# Reshaping a nanobody against a YbaB/EbfC protein

The target is a YbaB/EbfC family nucleoid-associated protein from Crocinitomicaceae.

Target sequence: MNQKMFGFDQKAMMLQMQQALEESKNRLEQAVVSGESGGGLVCIELNGNRKLKSLTINTPIQTMEKEDLEDLLAIALERALEKANALNDQEVSSSARQFIPGL

Starting nanobody: QVQLVETGGGLVQAGGSLRLSCATSGFSKRPFYMGWYRQAPGKERELVASILKKKSPYYADSVKGRFTISRDNAKNTISLEMNSLKPDDTAVYYCNIEKIRSRPMDNWGQGTQVTVSS

Co-folded model of the target and the binder:
């Protein structure tokens, strides 16, 4: 009248959770997000596991002030990371939530 | 909330000049990026010119050599001097800004109409 009545098997749930999380990591590896700065002058793409996919500078840089270029790069990266972090958090939480009600 | 007010548009003959101005308010720090965009009827909004914190400018190929962007950090304004205007420059012109560690603005003002007659 105990564990069967509540549908709970802790060992089986942990094994299913581990598989679901690994599958989530593989999906994140294939997902791409991007951050842009300066109206698109710099674009940085990351995957859902925060790996760099591309970095593009869409303007000549030979006469650009160093601080301006550094700002463009930093802002594009921060925006790309924000999107990758959000995607990662949602994917991981969704995988874990199917095994723990109220997450 | 950041507010953007574009002024200086009007009707001008081809070959003429106009000076657009954008007043910005609602923030205390100098924006990292300030840009002018334009949108003609039935077309996508396109970047025309921009200027960065250290005044590095960018110009679209279609306006390079004819337009000059500048910023006045004390007044929190940017300007677009438009010379040798062509009918193809006819559009509504908008300004926009970006701040460090802020998302790009999705909030566009009403813009200022520029009409160049042949």
């Amino acid at each position: 009248m105990n564990q069967k009545m509540f549908g709970f098997d802790q060992k089986a749930m942990m094994l299913q959770m581990q598989q679901a999380l690994e599958e989530s990591k593989n999906r994140l590896e294939q997902a791409v997000v991007s951050g842009e700065s300066g109206g698109g002058l710099v674009c940085i793409e990351l995957n859902g596991n925060r790996k760099l996919k591309s970095l593009t500078i869409n303007t000549p840089i030979q006469t650009m002030e160093k601080e301006d270029l550094e700002d463009l790069l930093a802002i594009a990266l921060e925006r790309a990371l924000e999107k990758a972090n959000a995607l990662n958090d949602q994917e991981v939480s969704s995988s874990a939530r199917q095994f723990i009600p109220g997450l | 909330q950041v507010q953007l007010v574009e002024t200086g548009g009007g009707l001008v003959q081809a070959g003429g000049s106009l000076r657009l101005s954008c007043a910005t308010s609602g923030f205390s720090k100098r924006p990292f990026y300030m840009g002018w965009y334009r949108q003609a009827p039935g077309k996508e909004r396109e970047l025309v010119a921009s200027i960065l914190k250290k005044k590095s400018p960018y110009y679209a190929d279609s306006v390079k050599g004819r337009f000059t962007i500048s910023r006045d950090n004390a007044k929190n304004t940017i300007s677009l001097e438009m010379n040798s205007l062509k009918p193809d420059d006819t559009a509504v012109y908008y300004c926009n800004i970006e701040k460090i560690r802020s998302r790009p603005m999705d909030n566009w003002g009403q813009g200022t109409q520029v009409t160049v007659s042949s």

All structures and effects on binding here are computed estimates, and none has been tested experimentally.

## The CDR loops and the target surface

The first candidate changes nanobody Lys53 and Lys54 to Arg, Ser56 to Asp and Glu98 to Trp (numbered sequentially along each chain). The lysines form salt bridges with target Glu67, Ser56 hydrogen-bonds to Asp68, and Glu98 links the target's Gly38–Gly39 backbone to Arg79. The model says these substitutions weaken the interface, so the starting design remains the reference, the best so far. No reliable pose emerges. Asp56 may repel Asp68, and Trp98 cannot form a salt bridge.

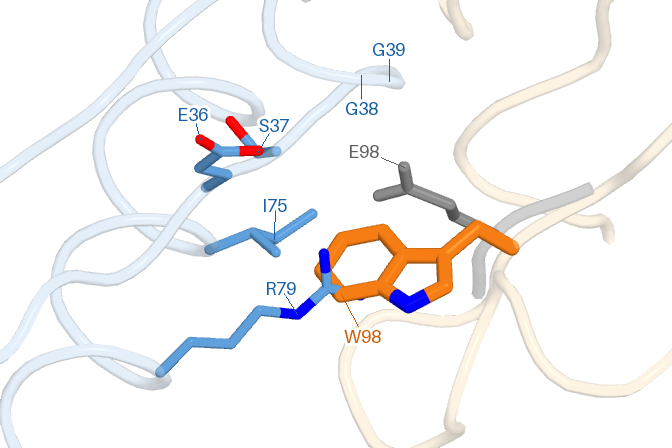
Glu98 to Trp, overlaid on the reference pose near target Gly38, Gly39 and Arg79, with the old side chain gray, the new one orange and target residues blue. These views use one predicted model apiece and draw its polar contacts as dashes; the text counts only contacts that most of the models share.

Next come Tyr33 to Asp, Leu52 to Phe, Ile100 to Met and Ser102 to Gly. The originals meet the target's glycine pair, Asp68 and Leu72, Ile75, and Arg79, respectively. With these in place, predicted engagement is worse than the reference's. The model cannot settle on a placement, and no single substitution can be blamed.

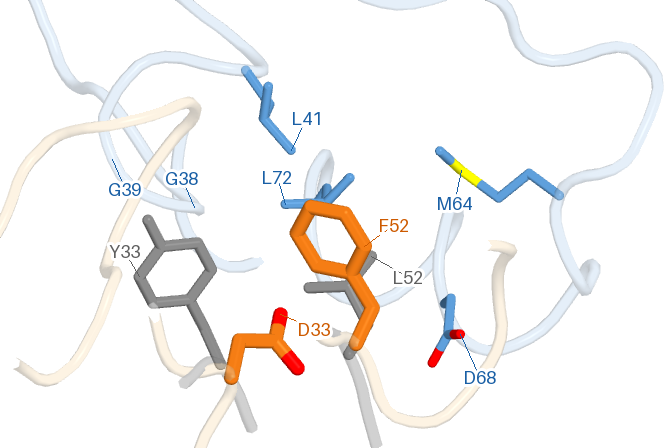
Tyr33 to Asp and Leu52 to Phe, overlaid on the reference pose near target Gly38, Gly39, Asp68 and Leu72.

Leu52 to Phe now appears alone, replacing a side chain that rests against target Asp68 and Leu72. Provided Phe52 is present, the nanobody's hold is expected to loosen. The pose is uncertain, perhaps because a broad, rigid ring fits poorly against this helix.

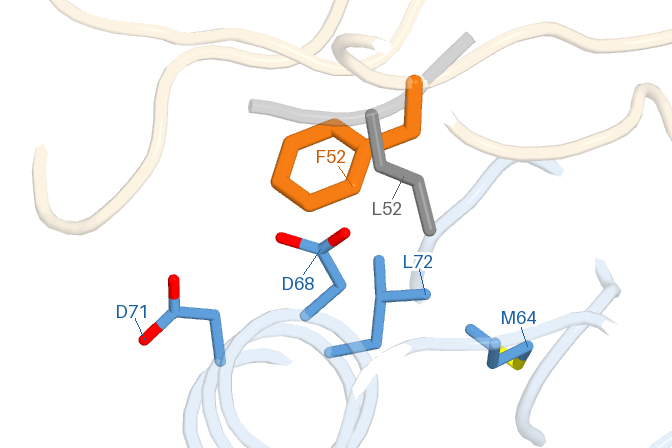
Leu52 to Phe beside target Met64, Asp68 and Leu72.

Another candidate combines Phe32 to Met, Glu98 to Ser, Arg101 to Tyr and Pro104 to Tyr. Phe32 covers target Asp71, Leu72 and Ile75, Glu98 and Pro104 both meet Arg79, and Arg101 grazes Glu78. Together, the changes decrease predicted affinity. No dependable complex forms, and losing Glu98's salt bridge is one possible cause.

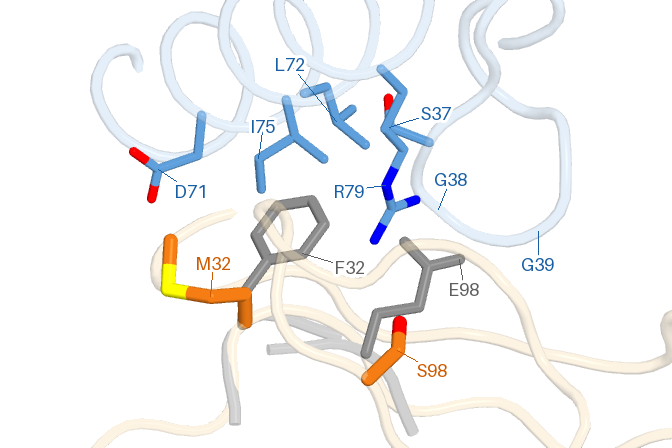
Glu98 to Ser and Phe32 to Met, overlaid on the reference pose near target Gly38, Leu72, Ile75 and Arg79.

## CDR2 and its CDR1 neighbors

Lys54 to Ile replaces a residue that lies along target Glu65, Glu67 and Asp68, pairing with Glu67. The model says this weakens the interface. It finds no convincing pose, plausibly because a short, branched hydrocarbon offers nothing to these acidic residues.

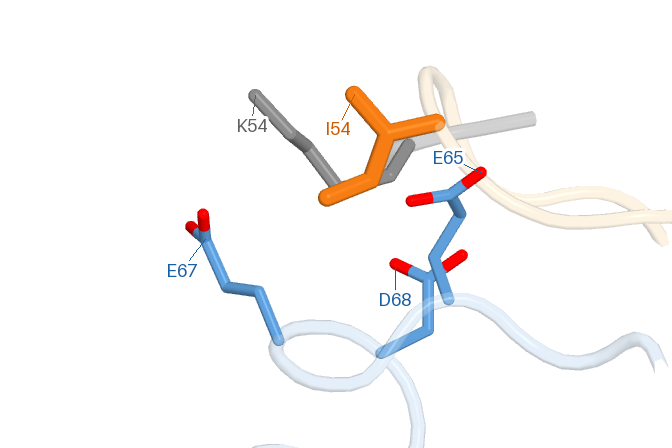
Lys54 to Ile, overlaid on the reference pose beside target Glu65, Glu67 and Asp68.

Phe32 to His, Leu52 to Lys and Ser56 to Arg alter both residues touching target Leu72 and a hydrogen-bond partner of Asp68. With this trio, the target is predicted to be engaged less well. Docking is unresolved. Extra positive charge may not compensate for burying a lysine or crowding the serine's site.

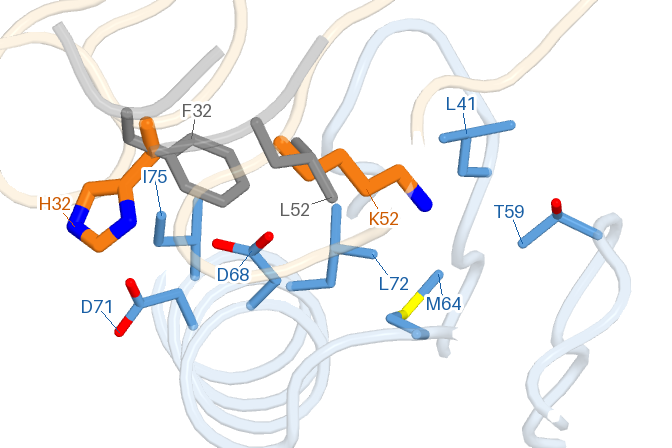
Phe32 to His and Leu52 to Lys, overlaid on the reference pose near target Asp68, Leu72 and Ile75.

Tyr33 to Ser swaps out the ring lying over target Gly38 and Gly39. With serine there, the modeled hold loosens, and no clear arrangement appears. Glycines leave their backbone exposed, and a flat ring probably covers it in a way serine cannot.

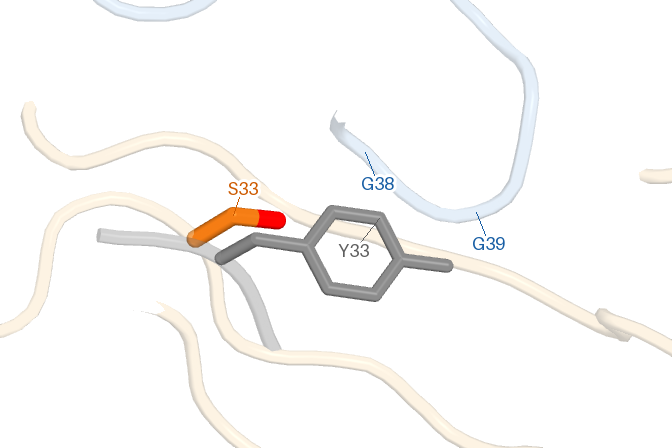
Tyr33 to Ser near target Gly38 and Gly39.

## CDR3 around Arg79

Arg103 to Pro replaces the salt-bridge partner of target Glu82. This change greatly increases predicted affinity, and the candidate becomes the reference. Pro103 only brushes target Arg79, so contacts do not explain the gain. Proline may stiffen CDR3 in a useful shape, or it may help to remove a positive charge near Arg79.

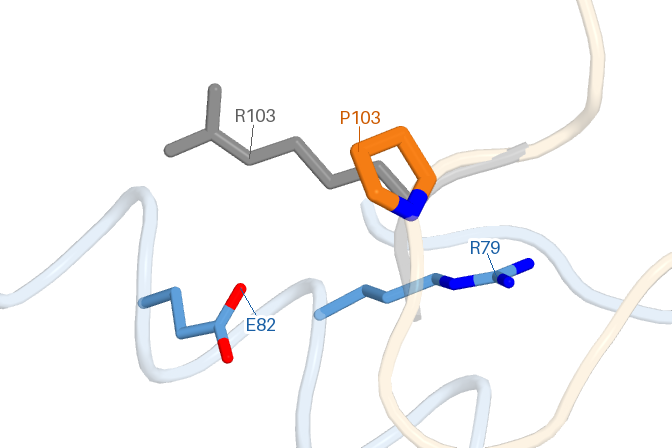
Arg103 to Pro near target Arg79 and Glu82.

On that background come Leu52 to Met, Pro104 to Leu and Met105 to Ala. Leu52 touches target Asp68 and Leu72, Pro104 leans on Arg79, and Met105 has no lasting target contact. The model says the set sharply weakens the interface. Without a trustworthy pose, the cause stays open, though Met105 could support the loop from within.

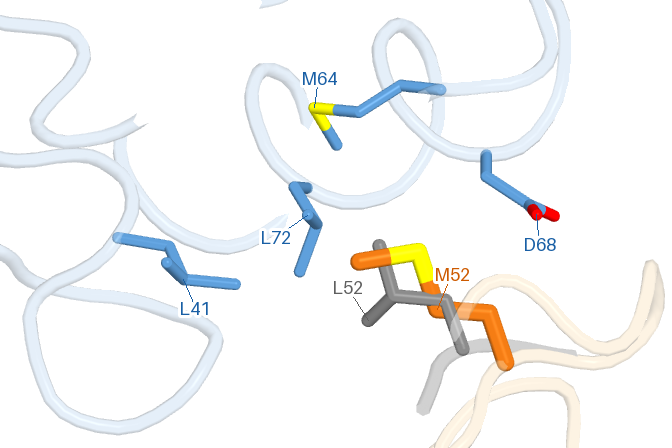
Leu52 to Met near target Met64, Asp68 and Leu72.

## Position 54 and the acidic helix

Lys54 to Arg keeps the charge of the residue paired with target Glu67. With arginine in place, predicted engagement is far worse than the reference's. Arg54 pairs with Asp68 and Asp71 instead, while nanobody Lys53 and Ser56 lose their backbone hydrogen bonds to Asp68. In this setting, the new salt bridges seem to come at the expense of the loop's seating.

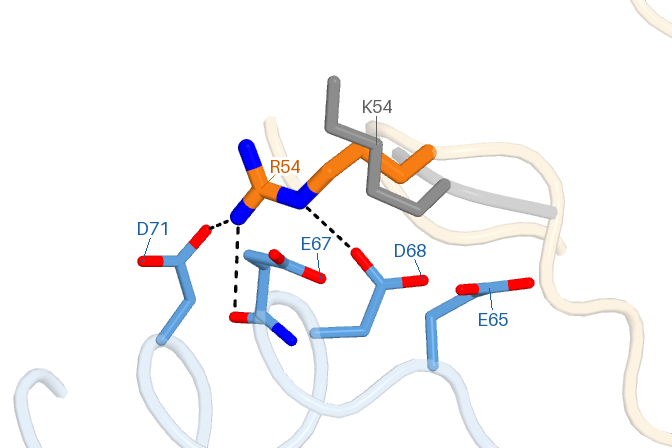
Lys54 to Arg among target Glu65, Glu67, Asp68 and Asp71.

Lys54 to Arg returns with Tyr33 to Phe and Leu52 to Met, at the positions facing the target's glycine pair and Leu72. Provided all three are present, the hold is expected to tighten, and this becomes the reference.

Arg54 again pairs with target Asp68 and Asp71, but now both it and Ser56 keep their backbone bonds to Asp68, although Lys53 loses its own. Phe33 covers Gly38, Met52 retains leucine's contacts, and framework Leu47 reaches target Leu41. Flexible methionine may help the loop accommodate arginine, but its contribution cannot be separated from Phe33's.

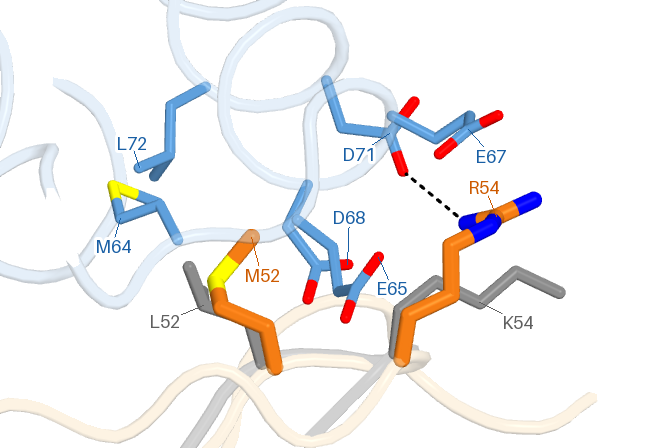
Lys54 to Arg and Leu52 to Met near target Glu67, Asp68, Asp71 and Leu72.

## The glycine loop and the helix face

The next candidate carries Pro57 to Ile, Glu98 to Gln, Ser102 to Asp and Pro104 to Leu. Pro57 skims target Thr63, the other three contact Arg79, and Glu98 also bonds to both glycines. These changes greatly decrease predicted affinity.

Gln98 keeps only the bond to target Gly38, Asp102 scarcely reaches Arg79, Leu104 grazes Glu82, and Ile57 has no stable contact. Nanobody Tyr37 gains a contact with Gly39, but this probably cannot offset the lost interactions around Arg79.

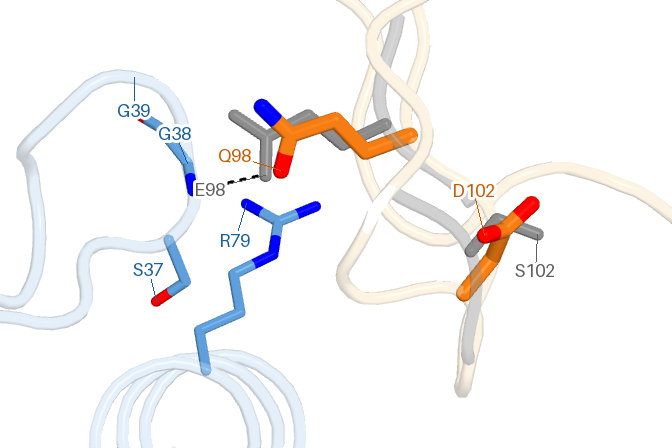
Glu98 to Gln and Ser102 to Asp near target Gly38, Gly39 and Arg79.

Phe32 to His, Phe33 to Trp and Lys53 to Asp change residues that now touch target Ile75, Gly38 and, lightly, Asp68. The model says the interface holds about as well as before, and the reference stays. Trp33 spreads across both glycines and Leu72, His32 meets Asp71, and Asp53 sits uncomfortably near that same acid. Broader packing may balance the repulsion.

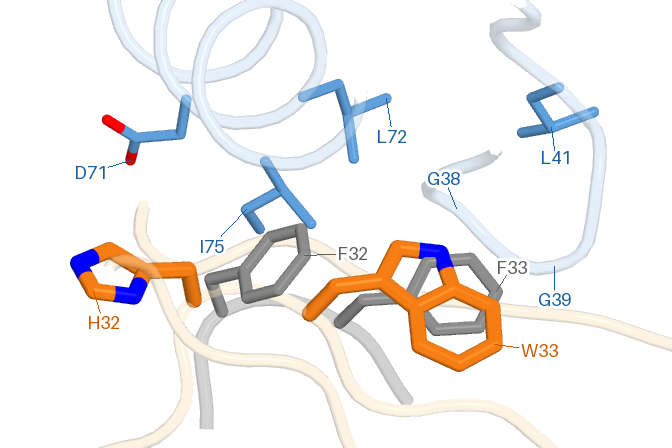
Phe33 to Trp and Phe32 to His near target Gly38, Gly39, Asp71, Leu72 and Ile75.

## The bonds around Asp68

Phe32 to Lys, Arg54 to Gln and Ser56 to Glu replace a contact with target Ile75 and two partners of Asp68. With them in place, the target is predicted to be engaged far less well. No credible pose remains. Removing Arg54's charge while adding an acid at 56 likely suits this negative patch poorly.

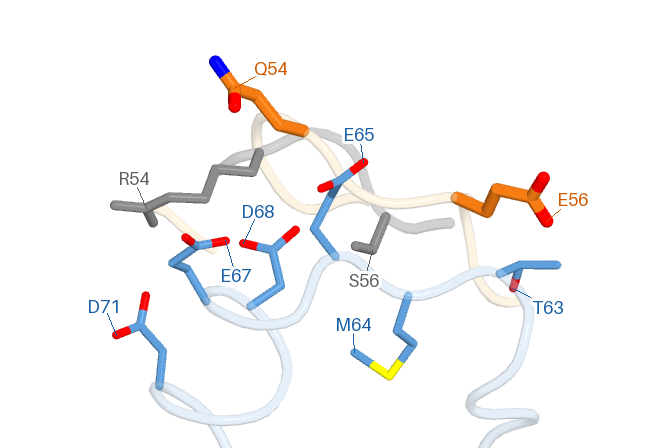
Ser56 to Glu and Arg54 to Gln, overlaid on the reference pose near target Glu65, Glu67, Asp68 and Asp71.

Met52 to Leu and Arg54 to Lys restore two starting residues, alongside Ser56 to Thr and Glu98 to Asn. The first three positions contact target Asp68, and Glu98 pairs with Arg79. Given these substitutions, the modeled hold loosens severely, leaving the placement undetermined. Since Leu52 and Lys54 served in earlier references, suspicion leans toward Thr56's extra methyl or Asn98's shorter, uncharged side chain.

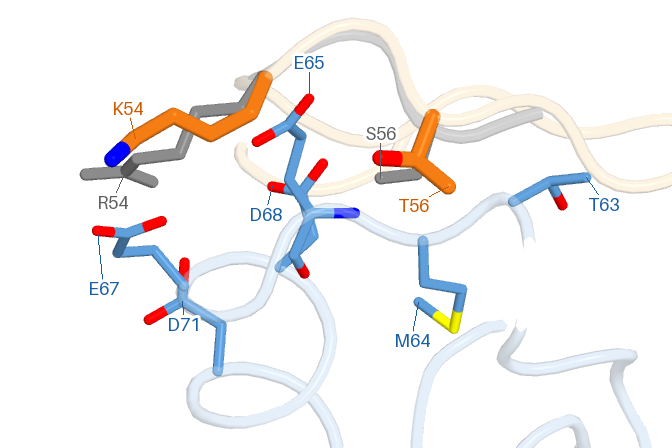
Arg54 to Lys and Ser56 to Thr, overlaid on the reference pose near target Met64, Glu65, Glu67 and Asp68.

## Ile75 and the edges of the interface

Pro31 to Ala, Lys55 to Gly, Ile100 to Leu and Pro104 to Leu arrive together. Pro31 has no consistent contact, Lys55 brushes target Asp68, Ile100 meets Ile75, and Pro104 meets Arg79. The combination increases predicted affinity and becomes the reference.

Leu100 spans target Asp71 and Ile75, nanobody Phe32 regains Asp71 and Leu72, and Leu104 stays against Arg79, though Ser102 loses its bond there. Fuller coverage of the helix may explain the gain. Ala31 and Gly55 add no contacts but could let their loops adjust.

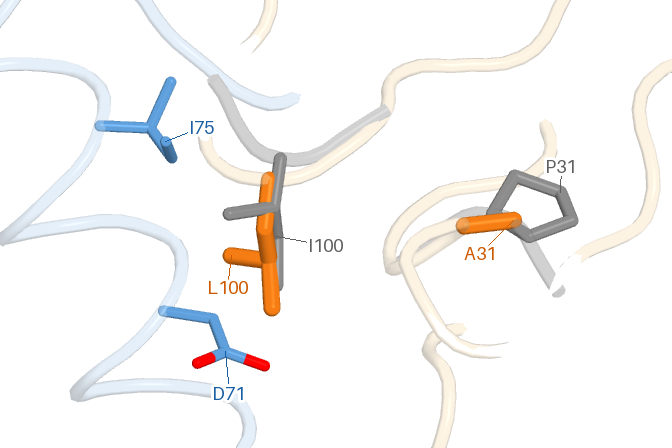
Ile100 to Leu and Pro31 to Ala, with target Asp71 and Ile75.

Then come Phe33 to Leu, Arg54 to Pro, Ser56 to Asp and Leu104 to Ile. The outgoing residues touch target Gly38, Asp68 (both 54 and 56) and Arg79. The model says the interface weakens drastically, and it offers no firm pose. Proline lacks both arginine's charge and a backbone NH, while Asp56 would face another acid, so the bonds around Asp68 probably fail.

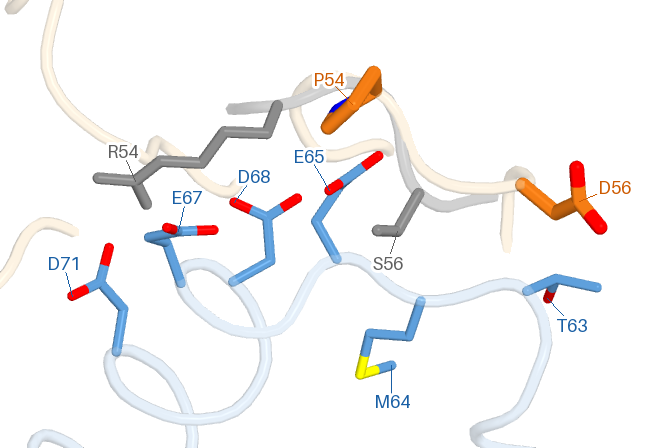
Arg54 to Pro and Ser56 to Asp near target Glu65, Glu67, Asp68 and Asp71.

Ser50 to Arg enlarges a residue that only skims target Leu41. With Arg50 in place, predicted engagement is far worse than the reference's. Arginine hydrogen-bonds to target Thr59 and Thr63 and presses against Met64, but nanobody Ser56 loses its Met64 contact and its backbone-mediated bonds with Glu65 and Asp68. The long side chain appears to push CDR2 out of position.

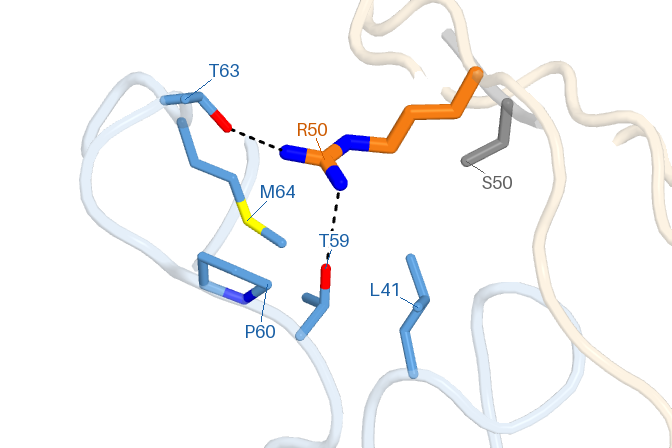
Ser50 to Arg near target Leu41, Thr59, Thr63 and Met64.

## What this target wants from a binder

The best design carries Pro31 to Ala, Tyr33 to Phe, Leu52 to Met, Lys54 to Arg, Lys55 to Gly, Ile100 to Leu, Arg103 to Pro and Pro104 to Leu. It is predicted to bind far better than the start, with moderate confidence in the modeled interface.

Final sequence: QVQLVETGGGLVQAGGSLRLSCATSGFSKRAFFMGWYRQAPGKERELVASIMKRGSPYYADSVKGRFTISRDNAKNTISLEMNSLKPDDTAVYYCNIEKLRSPLMDNWGQGTQVTVSS

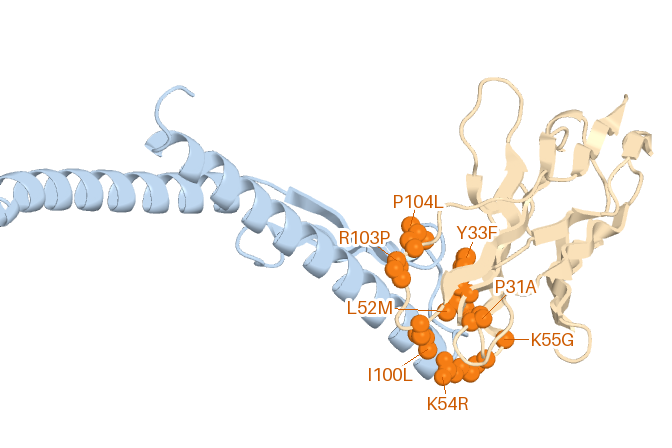
The final complex, with the target pale blue, the nanobody pale orange and side chains that differ from the start as orange spheres.

At the target's acidic patch, the predictions favor a positive residue at nanobody position 54 and a small hydrogen-bonding serine at 56, both anchored on Asp68. Arg54 is favored only in company, having arrived with Phe33 and Met52. The neighboring helix face, around Leu72 and Ile75, suits hydrophobic Phe32, Met52 and Leu100.

The target's glycine loop favors an aromatic ring at 33, while nanobody Leu47 and Tyr58 cover target Leu41. Glu98 ties the glycine loop to target Arg79, against which Leu104 rests. Proline at 103 gives the clearest predicted gain from a single substitution.

The predictions argue against arginine at 50, phenylalanine at 52, isoleucine at 54 and serine at 33. Every replacement of Ser56 or Glu98 also fares worse, though always alongside other substitutions. Above all, they discourage new contacts that cost Ser56 its bonds around target Asp68.